# Substitutions in a nanobody against an XRE family regulator

The target was an XRE family transcriptional regulator from the Rhizobium/Agrobacterium group.

Target sequence: MSKSLSSAEHEQLIRMITRKRHAAGYTQEYVSKAIGQHQSYMAKLETGQRRLDVVEYIAISKVIGFDPAAELQVLATQFDLASFRG

Starting nanobody, numbered sequentially: QVQLQESGGGLVQPGGSLRLSCAASGSISRILAMGWYRQAPGKQREPVAISNDEGILRYAEPVKGRFTISRDNAQNKVYLQMNSLKPEDTAVYYCWLGEEGSDEFSWGQGTQVTVSS

A model of the two together, with the target as the first chain:
């Protein structure tokens, strides 16, 4: 059983990725295809319809052009375990 | 809602110049990037130029040295100066805007640029 997809913490991860994609000027379709996924992949991810594993996260960071470790550290600092568990 | 209005398109001879303008209006939060895409008949929409909130300007290879993007942040406008125009530049040019809190770009309706003798 997983609660991550509906959590505020998942939303923060996705919001950061969306911000980075916009700042880089890439469409959702472009990023999806660049990482070898179906053209709807980023749209589903960014609307909270799909989980994101760590390998996918790294791949997205390479296409968009951000430091995945630095951004993950920011997210980890803000992570609220009690909120996540519900 | 953000609304984008392009202007400045038209018919021009090869070697000529045009300046496109785009004004963003409505309820606008933090702008992360603005820029231009274009779409020629039967082709996919492609990036032309971007100006982001870090001050980075980027251009597609076919337009480097000929096109210049600039912004008026106070009025939420973006411009595209197009010099040395070629028939290959014929397309509908779309202004776009990426804002914080949205998962999709906002797009204008487009302005036609036709380069023909």
């Amino acid at each position: 059983m997983s609660k991550s997809l509906s959590s505020a913490e998942h939303e923060q991860l996705i919001r950061m990725i969306t911000r980075k994609r916009h700042a880089a000027g890439y469409t959702q379709e472009y990023v999806s295809k660049a990482i070898g996924q179906h053209q709807s992949y980023m749209a589903k991810l960014e609307t909270g319809q799909r989980r994101l594993d760590v390998v996918e996260y790294i791949a997205i960071s390479k296409v968009i052009g951000f430091d995945p470790a630095a951004e993950l550290q920011v997210l980890a600092t803000q992570f609220d375990l009690a909120s996540f568990r519900g | 809602q953000v609304q984008l209005q392009e202007s400045g398109g038209g018919l021009v001879q090869p070697g000529g110049s045009l300046r496109l303008s785009c004004a963003a209006s409505g309820s606008i939060s933090r702008i992360l990037a603005m820029g231009w895409y274009r779409q020629a008949p039967g082709k996919q929409r492609e990036p032309v130029a971007i100006s982001n909130d870090e001050g980075i300007l980027r251009y597609a290879e076919p337009v480097k040295g000929r096109f210049t993007i600039s912004r008026d942040n106070a009025q939420n406008k973006v411009y595209l100066q197009m010099n040395s125009l070629k028939p290959e530049d014929t397309a509908v040019y779309y202004c776009w805007l990426g804002e914080e809190g949205s998962d999709e770009f906002s797009w204008g309706q487009g302005t036609q640029v036709t380069v023909s003798s």

All structures and binding outcomes here were computed, not measured.

## Aspartate 103 to asparagine

The backbone of the binder's Asp103, in CDR3, hydrogen-bonded to target Arg21 and Gln28. With asparagine, the mutant was expected to be a stronger binder, and it became the template, the design on which further substitutions were made. Asn103 made backbone hydrogen bonds to target Arg21 and His22, lay against Glu46 and hydrogen-bonded to that residue's backbone. An amide, able to donate a hydrogen bond, probably suited this acidic neighbor better than a carboxylate.

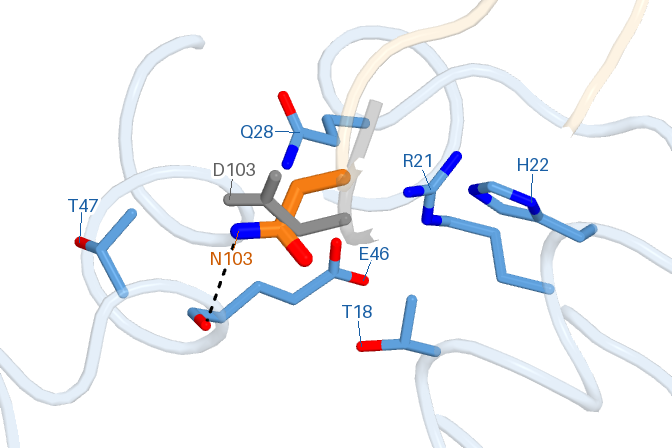
Aspartate 103 (old side chain, gray) to asparagine (new, orange), with target residues in blue, including Arg21, His22, Gln28 and Glu46. Dashes in these pictures mark polar contacts in a single prediction; the description keeps to bonds found in a majority of the models.

## Methionine 34 to arginine

Met34, in the binder's CDR1, had no consistent contact with the target. Arginine was predicted to be tolerated, and the template stayed unchanged. Arg34 also made no lasting contact, which probably explained the indifference, although binder Ala33 now touched target Ala23.

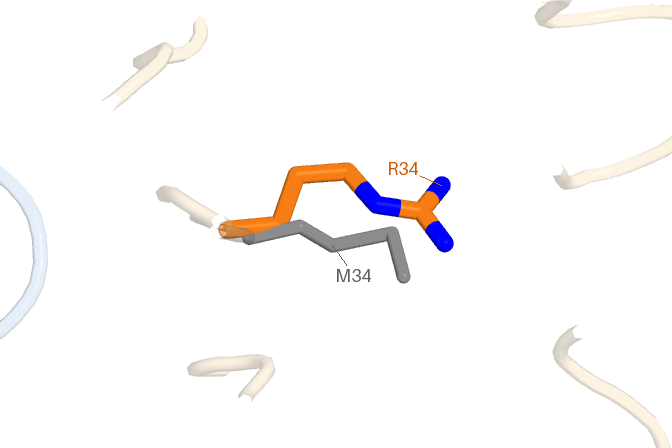
Methionine 34 to arginine, with no target residue near enough to show.

## Tryptophan 96 to leucine

The binder's CDR3 residue Trp96 lay against target Gly25. Leucine was predicted to be damaging. The mutant could not be placed reliably on the target. Glycine leaves its backbone exposed, and a broad, flat ring may have covered it better than a small, branched side chain.

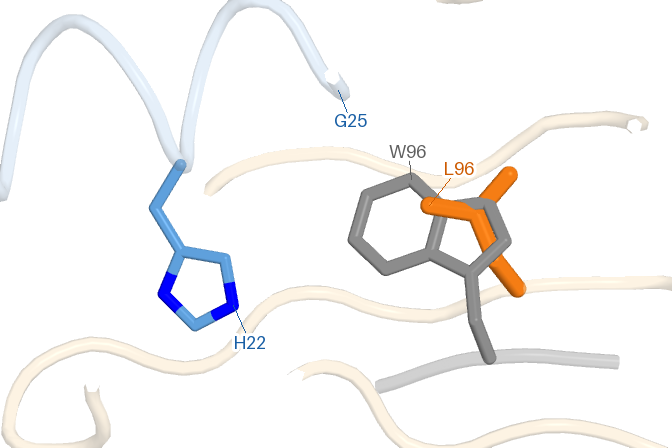
Tryptophan 96 to leucine, near target His22 and Gly25.

## Leucine 32 to methionine and arginine 58 to histidine

Binder Leu32, in CDR1, rested on target Arg19 and His22, while Arg58, in CDR2, grazed target Ala24. This mutant was expected to be a weaker binder. Met32 kept the same partners, and His58 had no persistent contact. Methionine's flexibility or histidine's shorter reach could have been responsible, but the pair did not separate them.

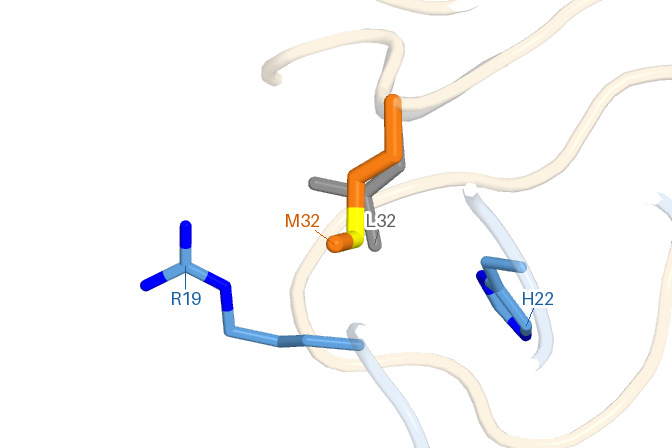
Leucine 32 to methionine, beside target Arg19 and His22.

## Asparagine 52 to leucine

In the binder's CDR2, Asn52 sat against target Ala23 and hydrogen-bonded to its backbone. Leucine was predicted to be severely damaging, and no dependable binding geometry emerged. Although similar in size, leucine cannot form a side-chain hydrogen bond, so it probably left a polar backbone group without a partner.

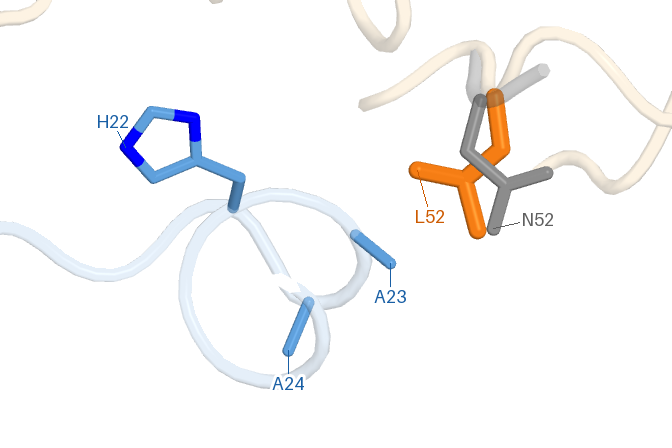
Asparagine 52 to leucine, overlaid on the template's pose near target His22, Ala23 and Ala24.

## Isoleucine 50 to leucine

Ile50, also in CDR2, contacted target Ala24 and Gly25. Moving the branch point with leucine was predicted to be advantageous, and this mutant became the template. Leu50 touched only Ala24, so the contacts did not explain the gain. Its shape may simply have fitted the alanine's methyl group better.

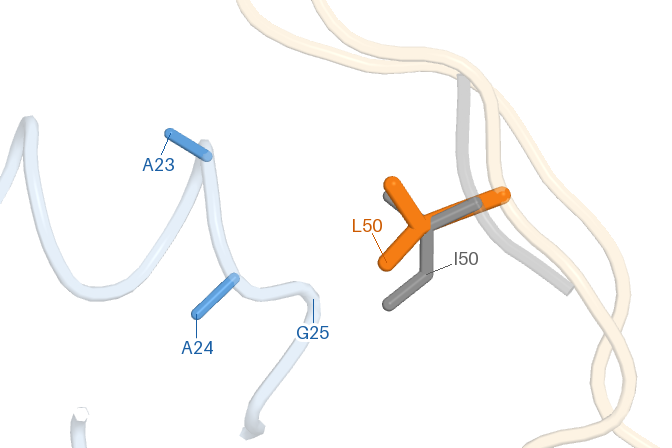
Isoleucine 50 to leucine, beside target Ala23, Ala24 and Gly25.

## Glutamate 104 to tyrosine

The binder's Glu104, in CDR3, only brushed target His22 and Gln28. A weaker binder was expected with tyrosine. The ring settled against Gln28, but a contact between binder framework residue Trp107 and target Thr27 disappeared. The new contact may have come at the cost of shifting the neighboring chain.

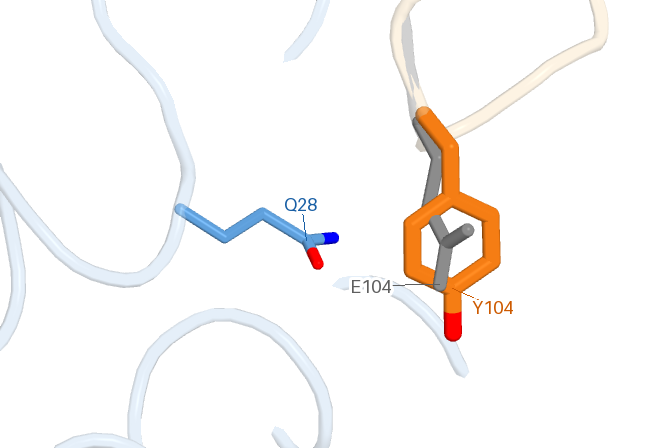
Glutamate 104 to tyrosine, beside target Gln28.

## Asparagine 103 to leucine

Binder Asn103 engaged target Arg21 and His22 through its backbone and also lay against Glu46, hydrogen-bonding to that residue's main chain. Leucine was predicted to be damaging. The bonds to Arg21 and His22 survived and binder Ala33 gained contact with target Ala23, but both interactions with Glu46 vanished. This suggested that asparagine's advantage over aspartate involved its hydrogen bond as well as its neutrality.

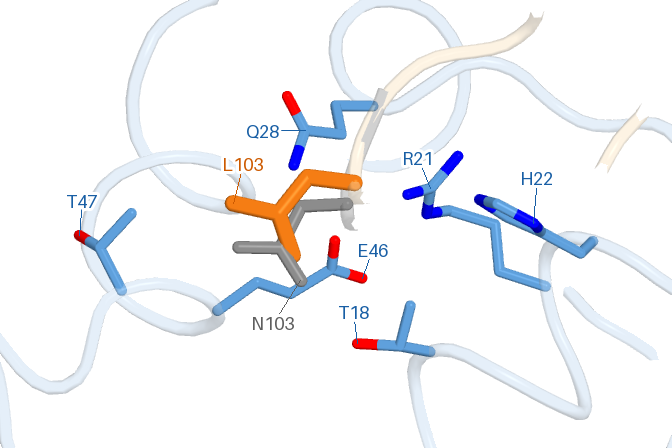
Asparagine 103 to leucine, near target Arg21, His22 and Glu46.

## Glutamate 104 to aspartate

Aspartate shortened binder Glu104, which skimmed target His22 and Gln28, while preserving its charge. The mutant was expected to be a weaker binder. Asp104 lightly touched those residues and Arg21, and binder Ala33 met target Ala23, but Asn103 lost its hydrogen bond to target Glu46. As with tyrosine, the harm seemed to come from disturbing a neighbor.

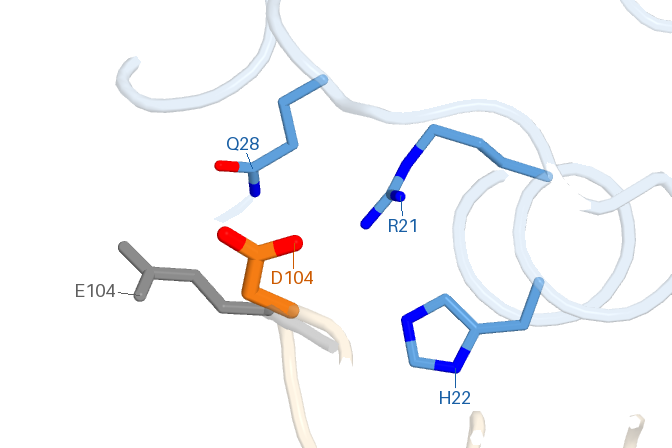
Glutamate 104 to aspartate, near target Arg21, His22 and Gln28.

## Glycine 98 to proline

Gly98, in the binder's CDR3, made only glancing contact with target His22. The prediction for proline was severely damaging, with no trustworthy placement on the target. Proline restricts the backbone and removes its amide hydrogen, which may have denied the loop its binding shape.

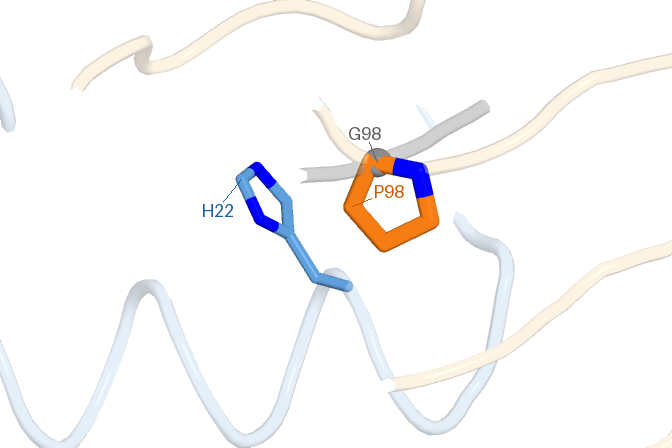
Glycine 98 to proline, near target His22.

## Leucine 50 to aspartate

Binder Leu50 made a nonpolar contact with target Ala24. With aspartate, the mutant was expected to be a much weaker binder, and its position on the target was uncertain. Burying a charge against a methyl group is costly, and this site probably needed a hydrophobic residue such as leucine or isoleucine.

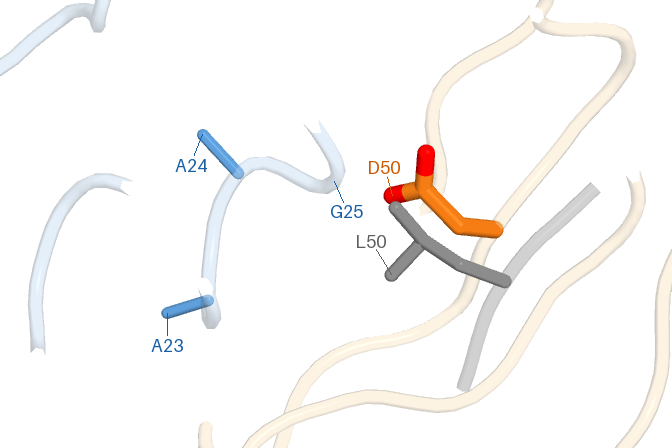
Leucine 50 to aspartate, near target Ala23, Ala24 and Gly25.

## Tryptophan 96 to asparagine

Asparagine replaced the binder's Trp96, whose ring covered target Gly25. The substitution was predicted to be highly damaging, more so than leucine, and gave no reliable complex. Together, the two mutants suggested that both size and hydrophobicity mattered here: leucine gave up one, and asparagine both.

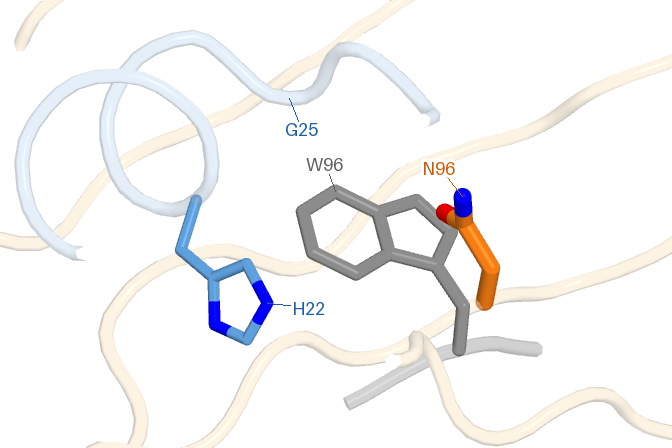
Tryptophan 96 to asparagine, near target His22 and Gly25.

## Leucine 32 to phenylalanine and arginine 58 to lysine

In the template, Leu32 leaned on target Arg19 and His22, and Arg58 scarcely reached target Ala24. The double mutant was expected to be a stronger binder and became the template. Phe32 kept both partners, while Lys58 hydrogen-bonded to the backbone of Ala24. Salt bridges also appeared in CDR2, from binder Asp53 to target Arg19 and from binder Glu54 to target Lys20. An aromatic ring can pair well with arginine and histidine, and lysine can donate to a backbone carbonyl, but neither substitution could be credited alone.

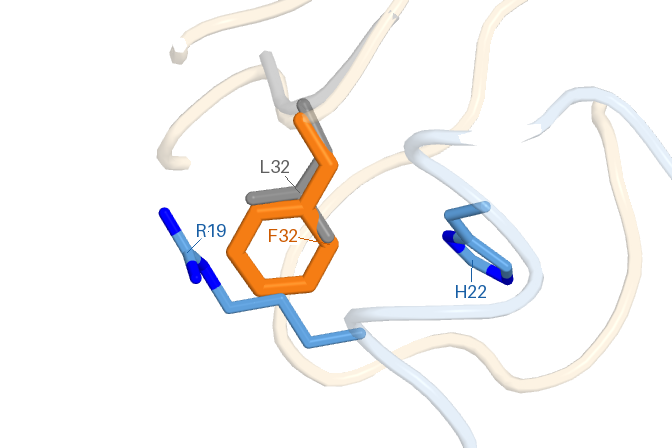
Leucine 32 to phenylalanine, beside target Arg19 and His22.

## Phenylalanine 32 to tryptophan and glutamate 54 to serine

Binder Phe32 lay against target Arg19 and His22, and Glu54 formed salt bridges with target Arg19 and Lys20. The pair of substitutions was predicted to be severely damaging. No convincing complex was obtained. Tryptophan may have been too bulky, serine could not supply the negative charge, and either or both might have caused the loss.

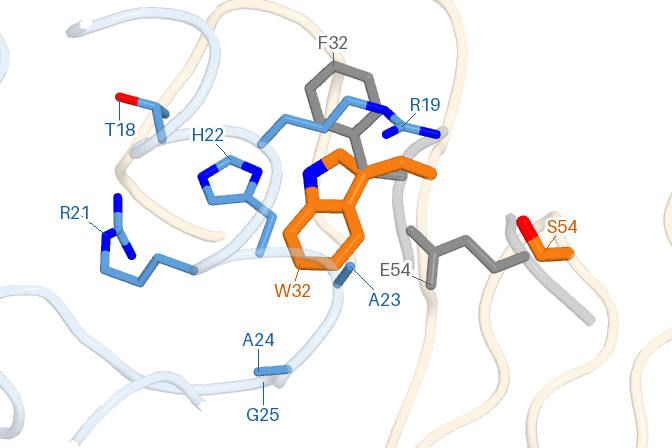
Phenylalanine 32 to tryptophan and glutamate 54 to serine, overlaid on the template's pose near target Arg19, His22 and Ala23.

## Lysine 58 to phenylalanine and phenylalanine 105 to methionine

Binder Lys58 hydrogen-bonded to the backbone of target Ala24, while Phe105, in CDR3, nestled against target His22, Gly25, Tyr26 and Thr27. A far weaker binder was expected from this mutant, which could not be docked with confidence. It gave up both a hydrogen-bond donor and a ring spanning the target's helix end and loop, so the cause remained ambiguous.

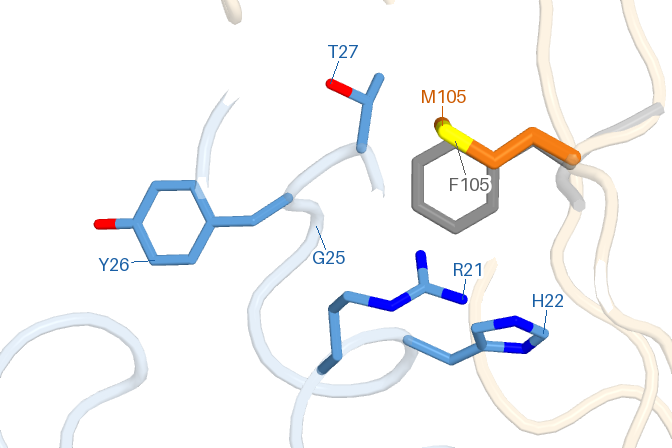
Phenylalanine 105 to methionine, overlaid on the template's pose near target His22, Gly25, Tyr26 and Thr27.

## Arginine 30 to serine and glutamate 99 to arginine

The binder's Arg30, in CDR1, sat near the similarly charged target Arg19, and Glu99, in CDR3, just grazed target His22. The substitutions were predicted to be tolerated together and were not carried forward. Ser30 had no stable contact, and the backbone of Arg99 hydrogen-bonded to His22. Any relief of repulsion may have been small, or offset by the new positive charge.

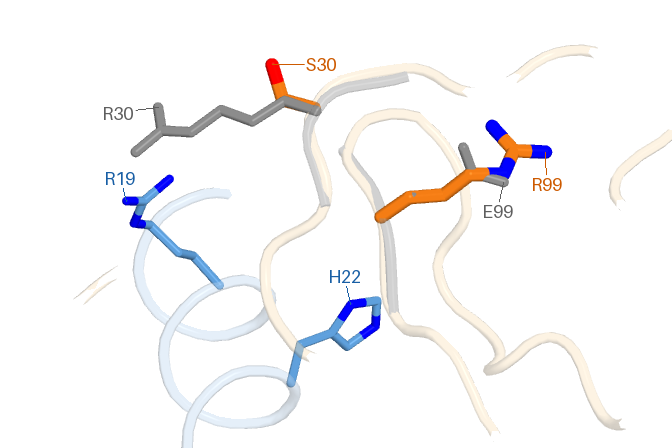
Glutamate 99 to arginine and arginine 30 to serine, near target Arg19 and His22.

## Leucine 57 to threonine

Leu57, in the binder's CDR2, did not regularly touch the target. The threonine mutant was expected to bind about as well, so the template was retained. Thr57 likewise stayed clear, suggesting that this side chain contributed little to the interface.

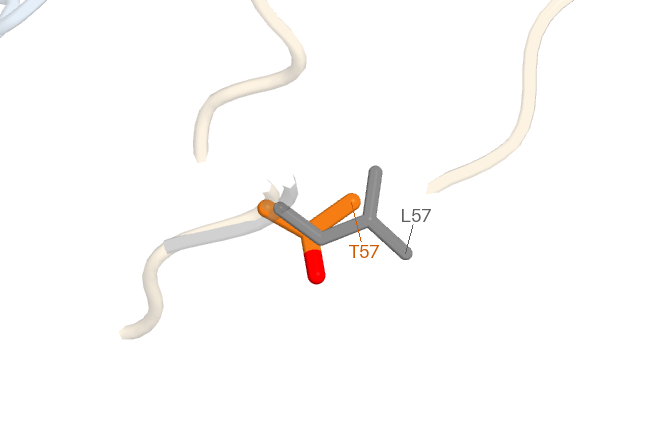
Leucine 57 to threonine, with no target residue within drawing distance.

## Lysine 58 to leucine and asparagine 103 to arginine

Binder Lys58 and Asn103 hydrogen-bonded to the backbones of target Ala24 and Glu46, respectively, and Asn103 also engaged Arg21 and His22. Changing both was predicted to be very damaging and left the binding mode unresolved. Leucine could not replace lysine's bond, and arginine, though opposite in charge to Glu46, may have been too long. Their separate effects were unknown.

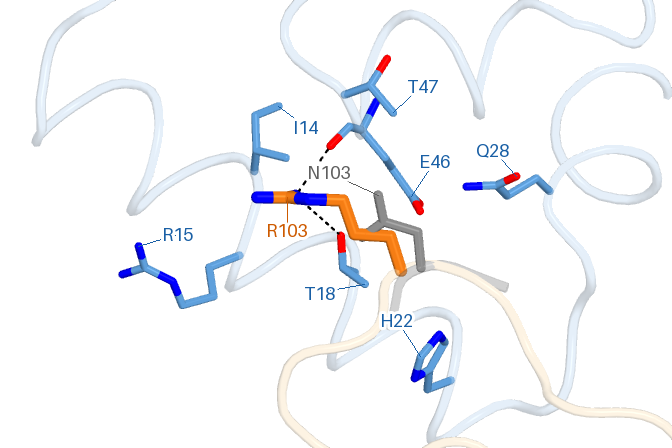
Asparagine 103 to arginine, near target Thr18, His22, Gln28 and Glu46.

## Alanine 33 to arginine

Ala33, in the binder's CDR1, lightly touched target His22 and Ala23. Arginine was expected to make a much weaker binder, and no credible arrangement was found. A long, charged side chain probably had no room so close to the target helix, unlike at neighboring position 34.

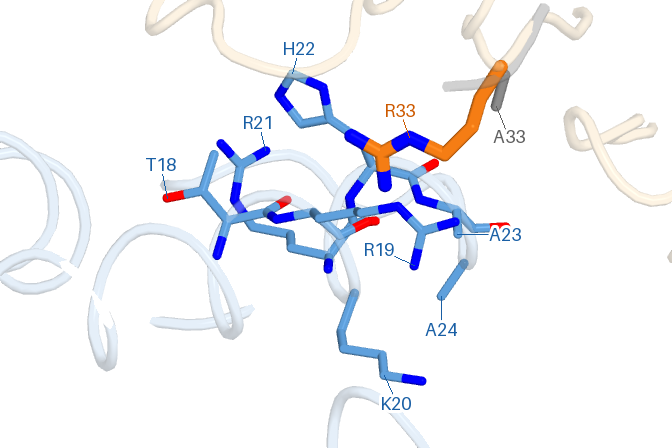
Alanine 33 to arginine, overlaid on the template's pose near target Arg19, His22 and Ala23.

## The final design and what the target favored

The best design combined leucine 32 to phenylalanine, isoleucine 50 to leucine, arginine 58 to lysine and aspartate 103 to asparagine. It was expected to be a much stronger binder than the starting nanobody, although its modelled interface carried only moderate confidence.

Final sequence: QVQLQESGGGLVQPGGSLRLSCAASGSISRIFAMGWYRQAPGKQREPVALSNDEGILKYAEPVKGRFTISRDNAQNKVYLQMNSLKPEDTAVYYCWLGEEGSNEFSWGQGTQVTVSS

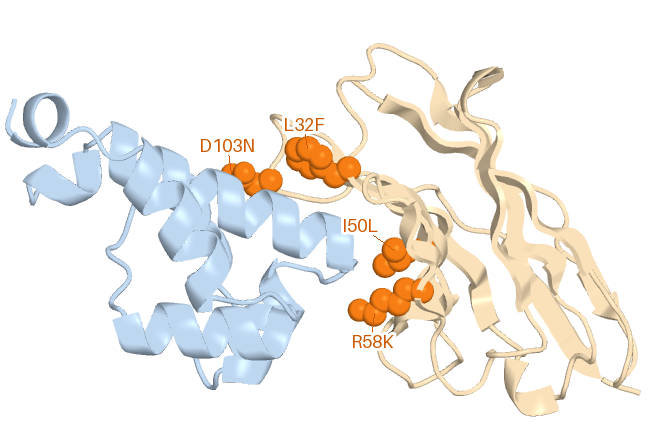
The final complex, with the target pale blue, the binder pale orange and side chains differing from the start as orange spheres.

The predictions favored a binder that covered the target's helix end and loop from Arg19 to Thr27. Nonpolar cover came from binder Trp96 over Gly25, Phe105 across His22 and the loop, Leu50 against Ala24 and Trp107 against Thr27. Hydrogen bonds to the target's backbone came from binder Asn52 to Ala23, Tyr37 to Gly25 and Asn103 to Glu46. Binder Phe32, on Arg19 and His22, and Lys58, bonded to Ala24, were favored as a pair, with acidic Asp53 and Glu54 meeting the target's basic Arg19 and Lys20.

Single substitutions argued against a long, charged residue at binder position 33, an acid at 50, loss of the amide at 52 or 103, a smaller residue at 96, proline at 98, and tyrosine or aspartate at 104. Positions 34 and 57 appeared permissive. Overall, the predictions favored close nonpolar cover and well-placed hydrogen bonds to the target's exposed backbone.